# A nanobody against a DUF2283 domain

A binder for this site has to cover a mixed surface, where nonpolar and aromatic side chains on β-strands lie among charged groups and loops. Burying the nonpolar parts is favorable, but polar groups stripped of water need new partners. The target is a DUF2283 domain-containing protein from Alphaproteobacteria, possibly one domain of it, and the binder is a 112-residue nanobody. All structures and binding effects here are computational predictions, with no experimental measurement behind them.

Target sequence: MKLSYDPKANVAYIRLRERRGDVETLEITADFFVDIDETGAVCGIELLNANEQLVAGDDGRLVFVNQMNGESGELRVA

Starting nanobody: EVQLVESGGGLVQAGGSLRLSCVASGISSNITLMAWYRQPPGNERDWVATIALDRTNYADSVKGRFTVSRDNAKNTLYLQMNSLEPEDTATYYCWDVPNFIWGQGTLVTVSS

Here is the predicted structure of the unmutated complex.
Amino acid sequence: MKLSYDPKANVAYIRLRERRGDVETLEITADFFVDIDETGAVCGIELLNANEQLVAGDDGRLVFVNQMNGESGELRVA
Amino acid sequence: EVQLVESGGGLVQAGGSLRLSCVASGISSNITLMAWYRQPPGNERDWVATIALDRTNYADSVKGRFTVSRDNAKNTLYLQMNSLEPEDTATYYCWDVPNFIWGQGTLVTVSS
């Protein structure tokens, strides 16, 4: 799983898996798009206006928590 | 494998125009979310413009002078650069955001 974020461009992308075949992009909201491959699986999420979507609510941090082993990490995105 | 090839760079006089192309090829050559970046000599790569479906966004330094567009039938992203200034001198790269792939770059030199 890969995350890219460019605060100058105000765009982020979350790649859940490699894309298989042709991809259809569905608009969920004006700032949120879902990429679906030919297998019907969601392969990615496109975030526009990403500065507001990624920063709001968590003080500008992306937090990862593995509930099985208690490992956590965070990435400052601003 | 997705590949990006930029072209259209060259030497141009200040005030002139150039159109850059970025041709995408490979199994997943959907160009719905793409960006242009540039790297001036001796400097870091800097964001220029993004296109997402039908929406475009530009860095303040190029707004009103540069236009990004795409031709899905040809899997090609364009950057139309007008009113070029010497400060626009850079290697220009296209970036495929979903595939995390950079092109090789095309050099633009703007002389006074």

Residues are numbered sequentially along each chain, without an antibody numbering scheme. Every edit is in the nanobody, and each mutant is compared with the working design, the best one up to that point.

## CDR2 and CDR3 along the strands

T50W replaces a CDR2 threonine that only grazes target Ala9 and Val11. The mutant is predicted to bind more tightly and becomes the working design. Trp50 packs against target Ala9, Val11 and Leu48 and hydrogen-bonds to the Ala9 backbone. The indole probably suits this spot because it covers nonpolar surface that threonine cannot reach while also supplying a hydrogen-bond donor.

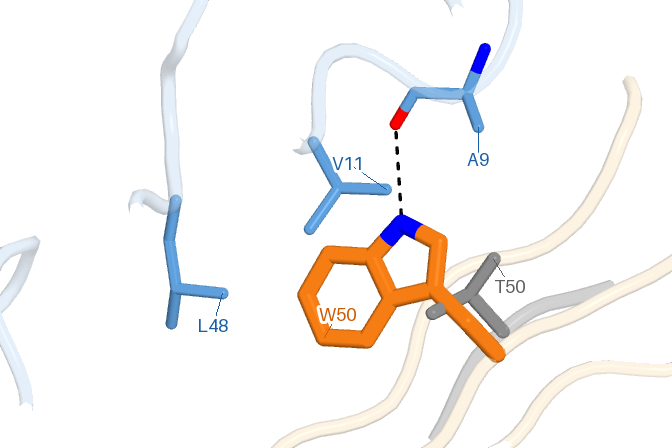
T50W beside target Ala9, Val11 and Leu48, with the old side chain gray, the new one orange and target residues blue. Only one of the repeated predictions is pictured each time, with dashes for its possible hydrogen bonds; some don't hold up in repeat predictions, and the text doesn't count them.

F100Y adds a hydroxyl to the CDR3 ring lying against target Lys2, Leu3, Ser4 and Arg15. Predicted binding is about the same, so Phe100 stays. Tyrosine retains only the Ser4 contact, and the contacts do not explain why this costs so little.

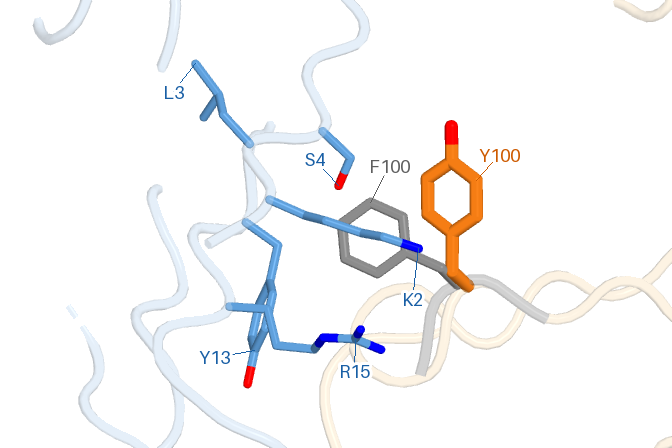
F100Y with target Lys2, Leu3, Ser4, Tyr13 and Arg15.

L53G removes the CDR2 side chain that rests on target Thr25 and Phe33. The mutant comes out level in the prediction and is not kept. Glycine makes no steady contact, but binder Ala52 now reaches target Leu48, and the backbone of binder Asn99 hydrogen-bonds to target Arg15. These gains may offset the loss.

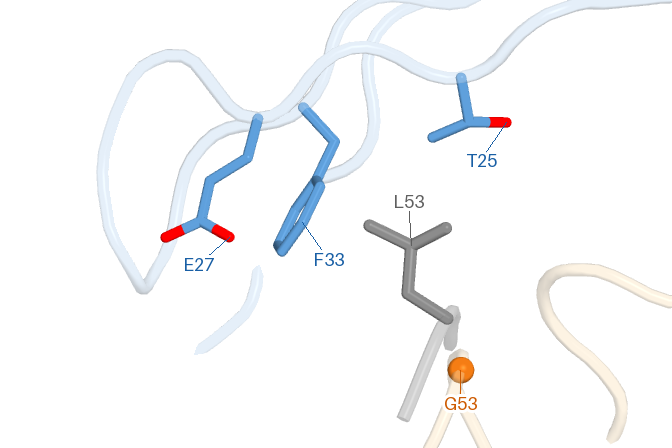
L53G with target Thr25, Glu27 and Phe33.

V97P alters a CDR3 residue packed against target Tyr13. This edit is predicted to strengthen binding and is carried forward. Proline keeps the Tyr13 contact, while in CDR1, binder Asn30 gains hydrogen bonds to target Arg19 and packing on Asp22, and binder Ser28 and Ser29 let go of Asp22. Proline restricts the backbone and may steady the loop, though its direct contact reveals no advantage.

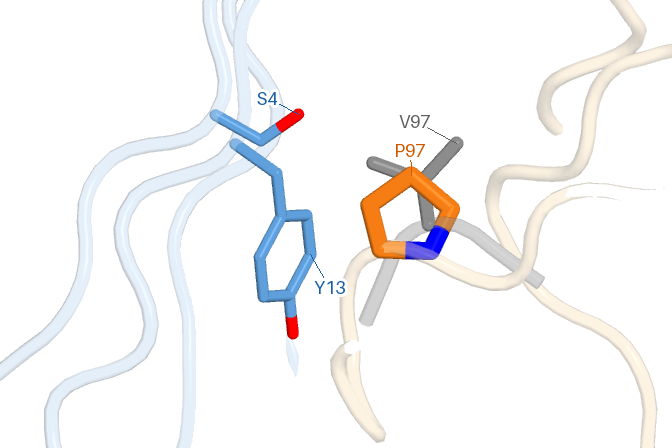
V97P with target Ser4 and Tyr13.

## The base of CDR3 and the CDR1 edge

D96W exchanges a CDR3 aspartate that has no steady target contact for a large aromatic residue. The mutant is a poorer predicted binder and is set aside. Tryptophan finds no partner either, and binder Asn30 loses its hold on target Arg19 and Asp22. The added bulk may disturb the neighboring loops.

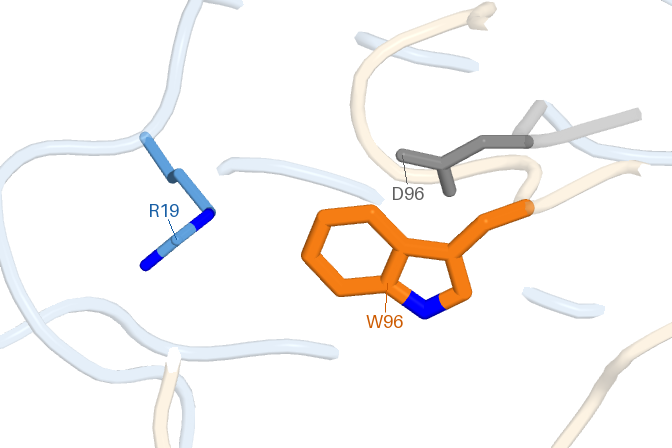
D96W with target Arg19.

S28Y replaces a CDR1 serine that packs against target Arg19 and Gly21, hydrogen-bonding to the former and to the backbone of the latter. The prediction hardly moves, and serine is retained. Tyrosine merely brushes Arg19 and Asp22, but binder Ser29 gains packing on Asp22 and binder Leu33 a backbone hydrogen bond to target Glu46. This edge seems able to trade one set of contacts for another.

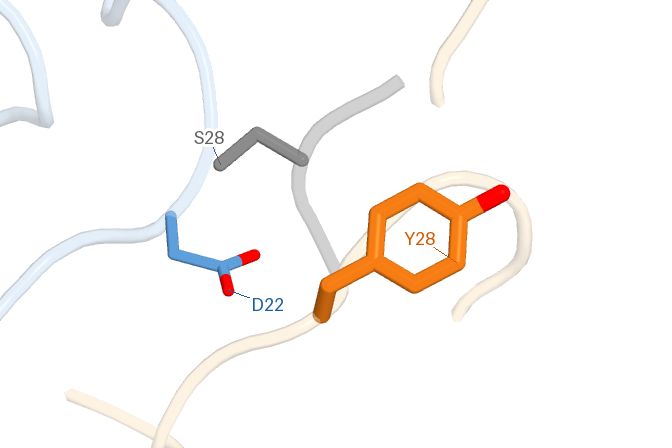
S28Y near target Asp22, with the old binder laid onto the new pose.

## CDR2 near Thr25 and Phe33, and CDR3 near Tyr13

L53F puts an aromatic ring in place of the leucine spanning target Thr25 and Phe33. By the model, this mutant is less likely to bind. Phenylalanine touches Phe33 but loses Thr25, suggesting that a flat ring fits the patch less well than a branched chain.

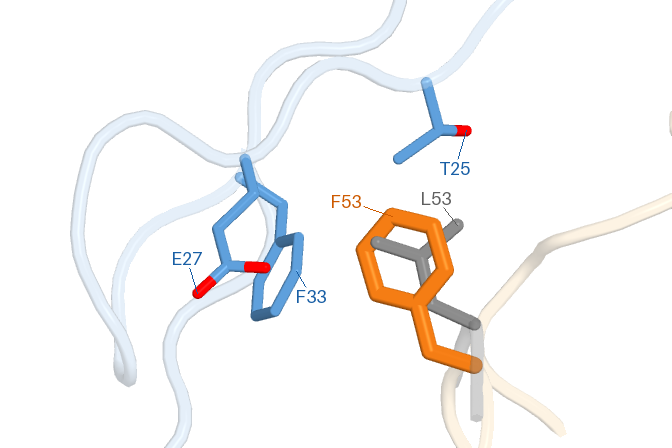
L53F with target Thr25, Glu27 and Phe33.

L53A shortens the same leucine to a methyl group. It comes out behind in the prediction. Alanine scarcely reaches target Phe33, and a new salt bridge from binder Arg55 to target Asp31 apparently fails to repay the lost packing.

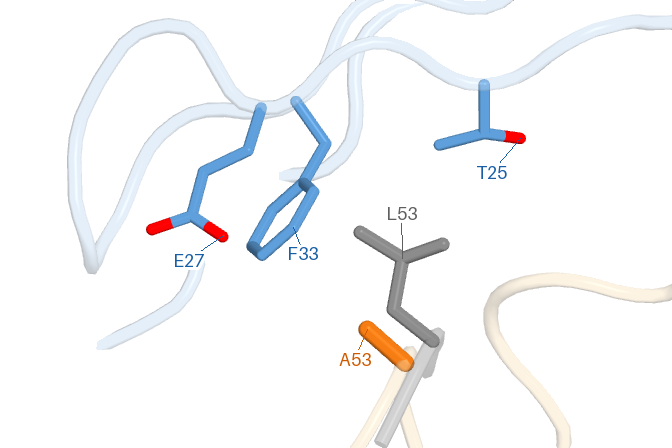
L53A with target Thr25, Glu27 and Phe33.

P97A removes the proline ring that sits against target Tyr13. Predicted binding is essentially unchanged, and Pro97 remains. Alanine also packs on Tyr13, so rigidity alone is unlikely to explain proline's advantage over valine. A compact, unbranched residue may be what fits here.

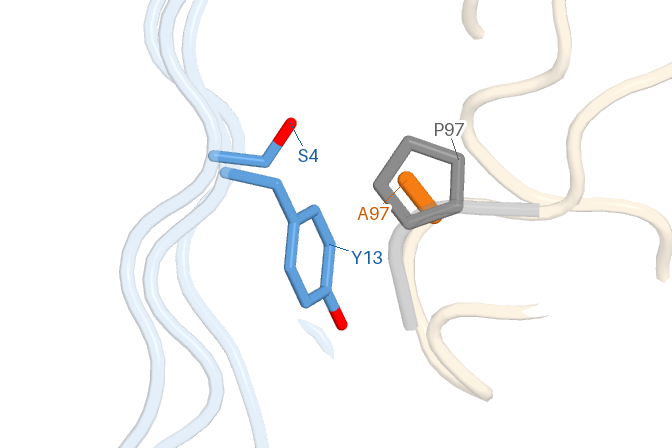
P97A with target Ser4 and Tyr13.

L53N offers target Thr25 and Phe33 a polar amide of roughly leucine's shape. The edit is predicted to weaken binding. Asparagine makes only glancing contact with Phe33, probably because an amide gains little by leaving water for an aromatic surface.

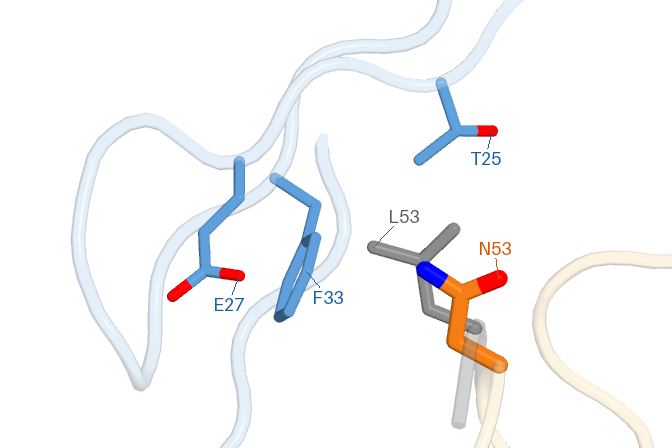
L53N with target Thr25, Glu27 and Phe33.

L53G again strips away the side chain touching target Thr25 and Phe33, now in a design containing Pro97. This time the mutant is predicted to bind more weakly, and Leu53 stays. Glycine has no steady contact, and the gains that accompanied it earlier do not recur. Leucine's value thus seems to depend on the rest of the interface.

Binder Asn30 loses its contacts with target Arg19 and Asp22 in all of these poorer position 53 mutants. It also loses them in the neutral P97A, so that loss alone cannot explain the outcomes.

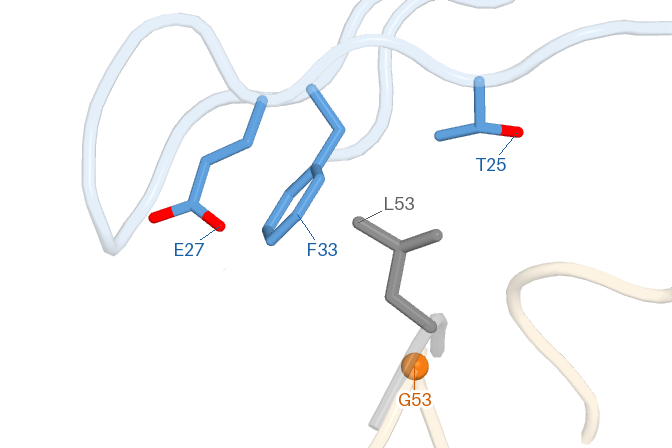
L53G in the Pro97 design, with target Thr25, Glu27 and Phe33.

N57S trims a CDR2 asparagine that lightly touches target Ala9. The mutant is neither more nor less likely to bind, by the model, and is not adopted. Serine has no steady partner, suggesting that the original contact contributes little.

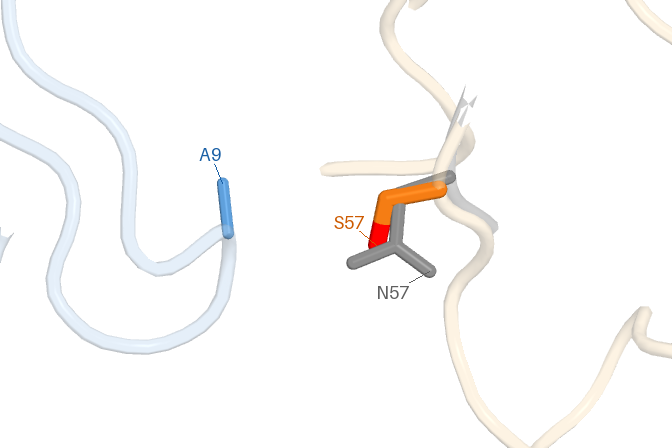
N57S with target Ala9.

## CDR3 and CDR1 from Arg19 to Glu46

N99D places a negative charge on a CDR3 residue that just reaches target Arg15 and Arg19. The mutant comes out ahead in the prediction and becomes the working design. Asp99 forms a salt bridge with Arg19, binder Ile27 packs against that arginine, and binder Leu33 gains a backbone hydrogen bond to target Glu46, while binder Asn30 gives up its Arg19 and Asp22 contacts. Since the side chain's size barely changes, charge pairing is the likely source of the gain.

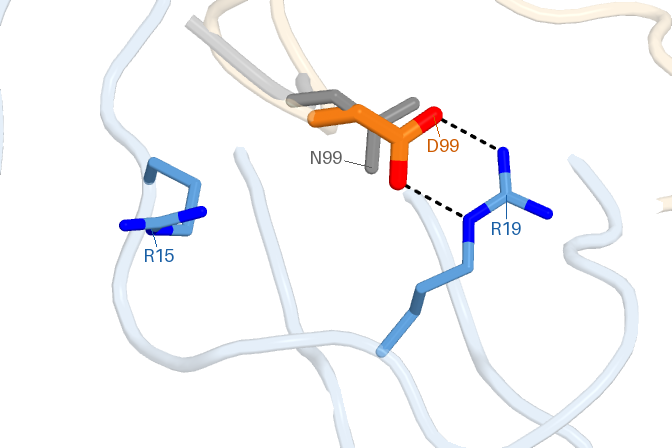
N99D with target Arg15 and Arg19.

L33F enlarges the CDR1 leucine that packs on target Val11, Tyr13 and Glu46 and hydrogen-bonds to Glu46 through its backbone. Predicted binding holds steady, and the edit is not kept. Phenylalanine covers the same residues without the hydrogen bond, so the ring appears to fit without adding anything.

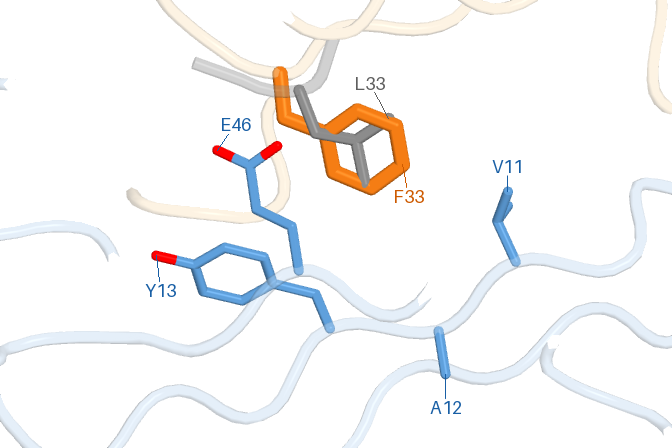
L33F with target Val11, Ala12, Tyr13 and Glu46.

L33I moves the branch point of that leucine, still facing target Val11, Tyr13 and Glu46. The mutant is an equally good predicted binder, and Leu33 is retained. Isoleucine preserves both the packing and the backbone hydrogen bond. This patch seems to accept several nonpolar shapes.

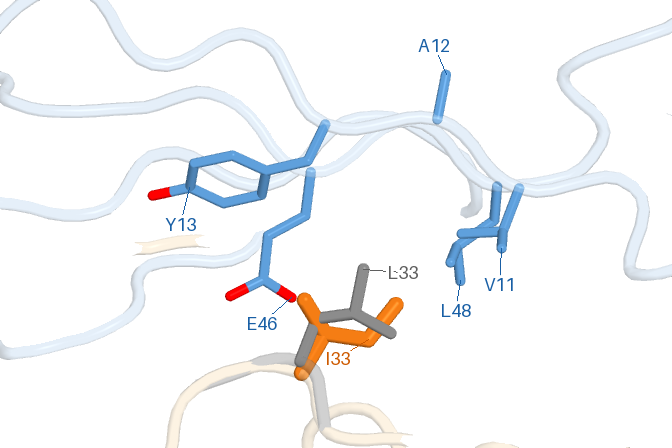
L33I with target Val11, Ala12, Tyr13, Glu46 and Leu48.

F100L makes an aliphatic residue of the CDR3 ring covering target Lys2, Leu3, Ser4 and Arg15. Binding is predicted to weaken, so phenylalanine stays. Leucine keeps Lys2 and Arg15 but loses Leu3 and Ser4. Tyrosine was tolerated despite also losing contacts, which suggests that the aromatic ring itself matters, perhaps through its broad face or its attraction to nearby positive charges.

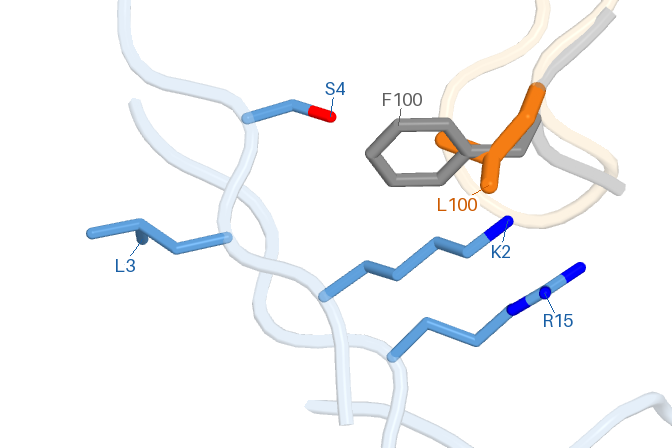
F100L with target Lys2, Leu3, Ser4 and Arg15.

## The CDR1 rim

S29Y enlarges a serine that skims target Asp22. The prediction shows no clear difference, and the working design stands. Tyrosine only grazes target Arg19, probably burying too little surface to matter.

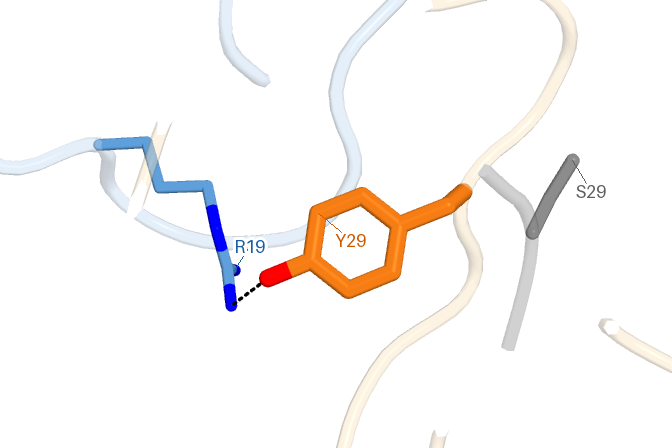
S29Y with target Arg19.

I27V takes one carbon from the isoleucine packed against target Arg19. This mutant also ties in the prediction and is left aside. Valine maintains the contact, so the extra carbon appears dispensable.

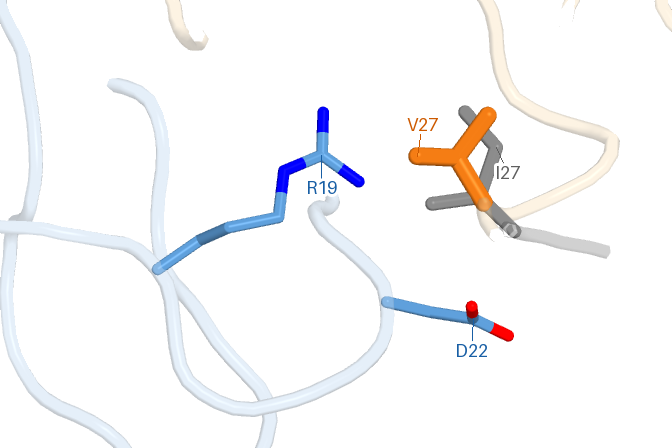
I27V with target Arg19 and Asp22.

T32S removes the methyl group from a threonine resting on target Val23 and Asp35. Predicted binding is much the same, and Thr32 remains. Serine lies loosely near target Thr25, Asp35 and Glu46, suggesting that threonine's packing adds little.

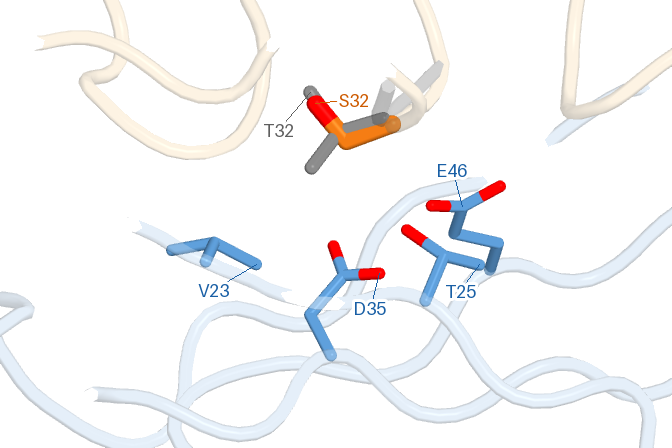
T32S with target Val23, Thr25, Asp35 and Glu46.

## The assembled interface

The best design overall carries T50W/V97P/N99D. It is a far better predicted binder than the starting nanobody, and its interface is modelled with confidence.

Final nanobody: EVQLVESGGGLVQAGGSLRLSCVASGISSNITLMAWYRQPPGNERDWVAWIALDRTNYADSVKGRFTVSRDNAKNTLYLQMNSLEPEDTATYYCWDPPDFIWGQGTLVTVSS

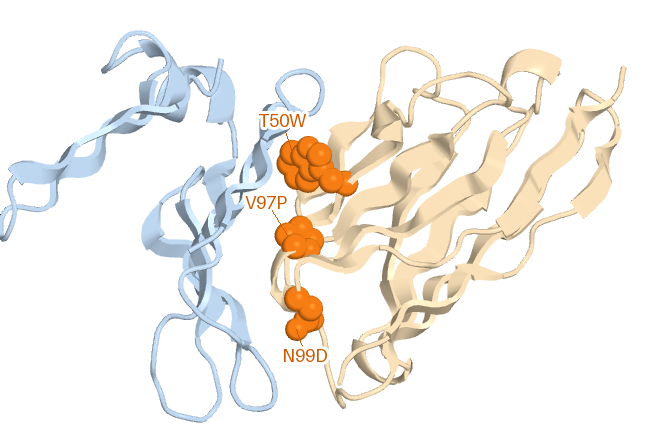
The whole final complex, with the target pale blue, the binder pale orange and the side chains that differ from the start as orange spheres.

The predictions favor a binder that covers the target's nonpolar patches and pairs with the polar groups beside them. Tryptophan at binder position 50 does both, packing on target Val11 and Leu48 and hydrogen-bonding to the Ala9 backbone. Target Tyr13 is best met by proline or alanine at 97, with a sizable nonpolar residue at 33 also covering Val11. Leucine at 53 suits target Thr25 and Phe33, an aromatic ring at 100 suits the strand around Ser4, and aspartate at 99 pairs with Arg19.

Binder Tyr37, Asp46 and Trp47 contact target Asp6, Lys8 and Ala9, and binder Arg55 forms a salt bridge with target Glu27, though no edit tests their importance. Binder positions 27, 28, 29, 32 and 57 tolerate the substitutions tried without predicted gain. The changes to avoid, by the model, are tryptophan at 96, leucine at 100, and a smaller, polar or aromatic replacement for Leu53.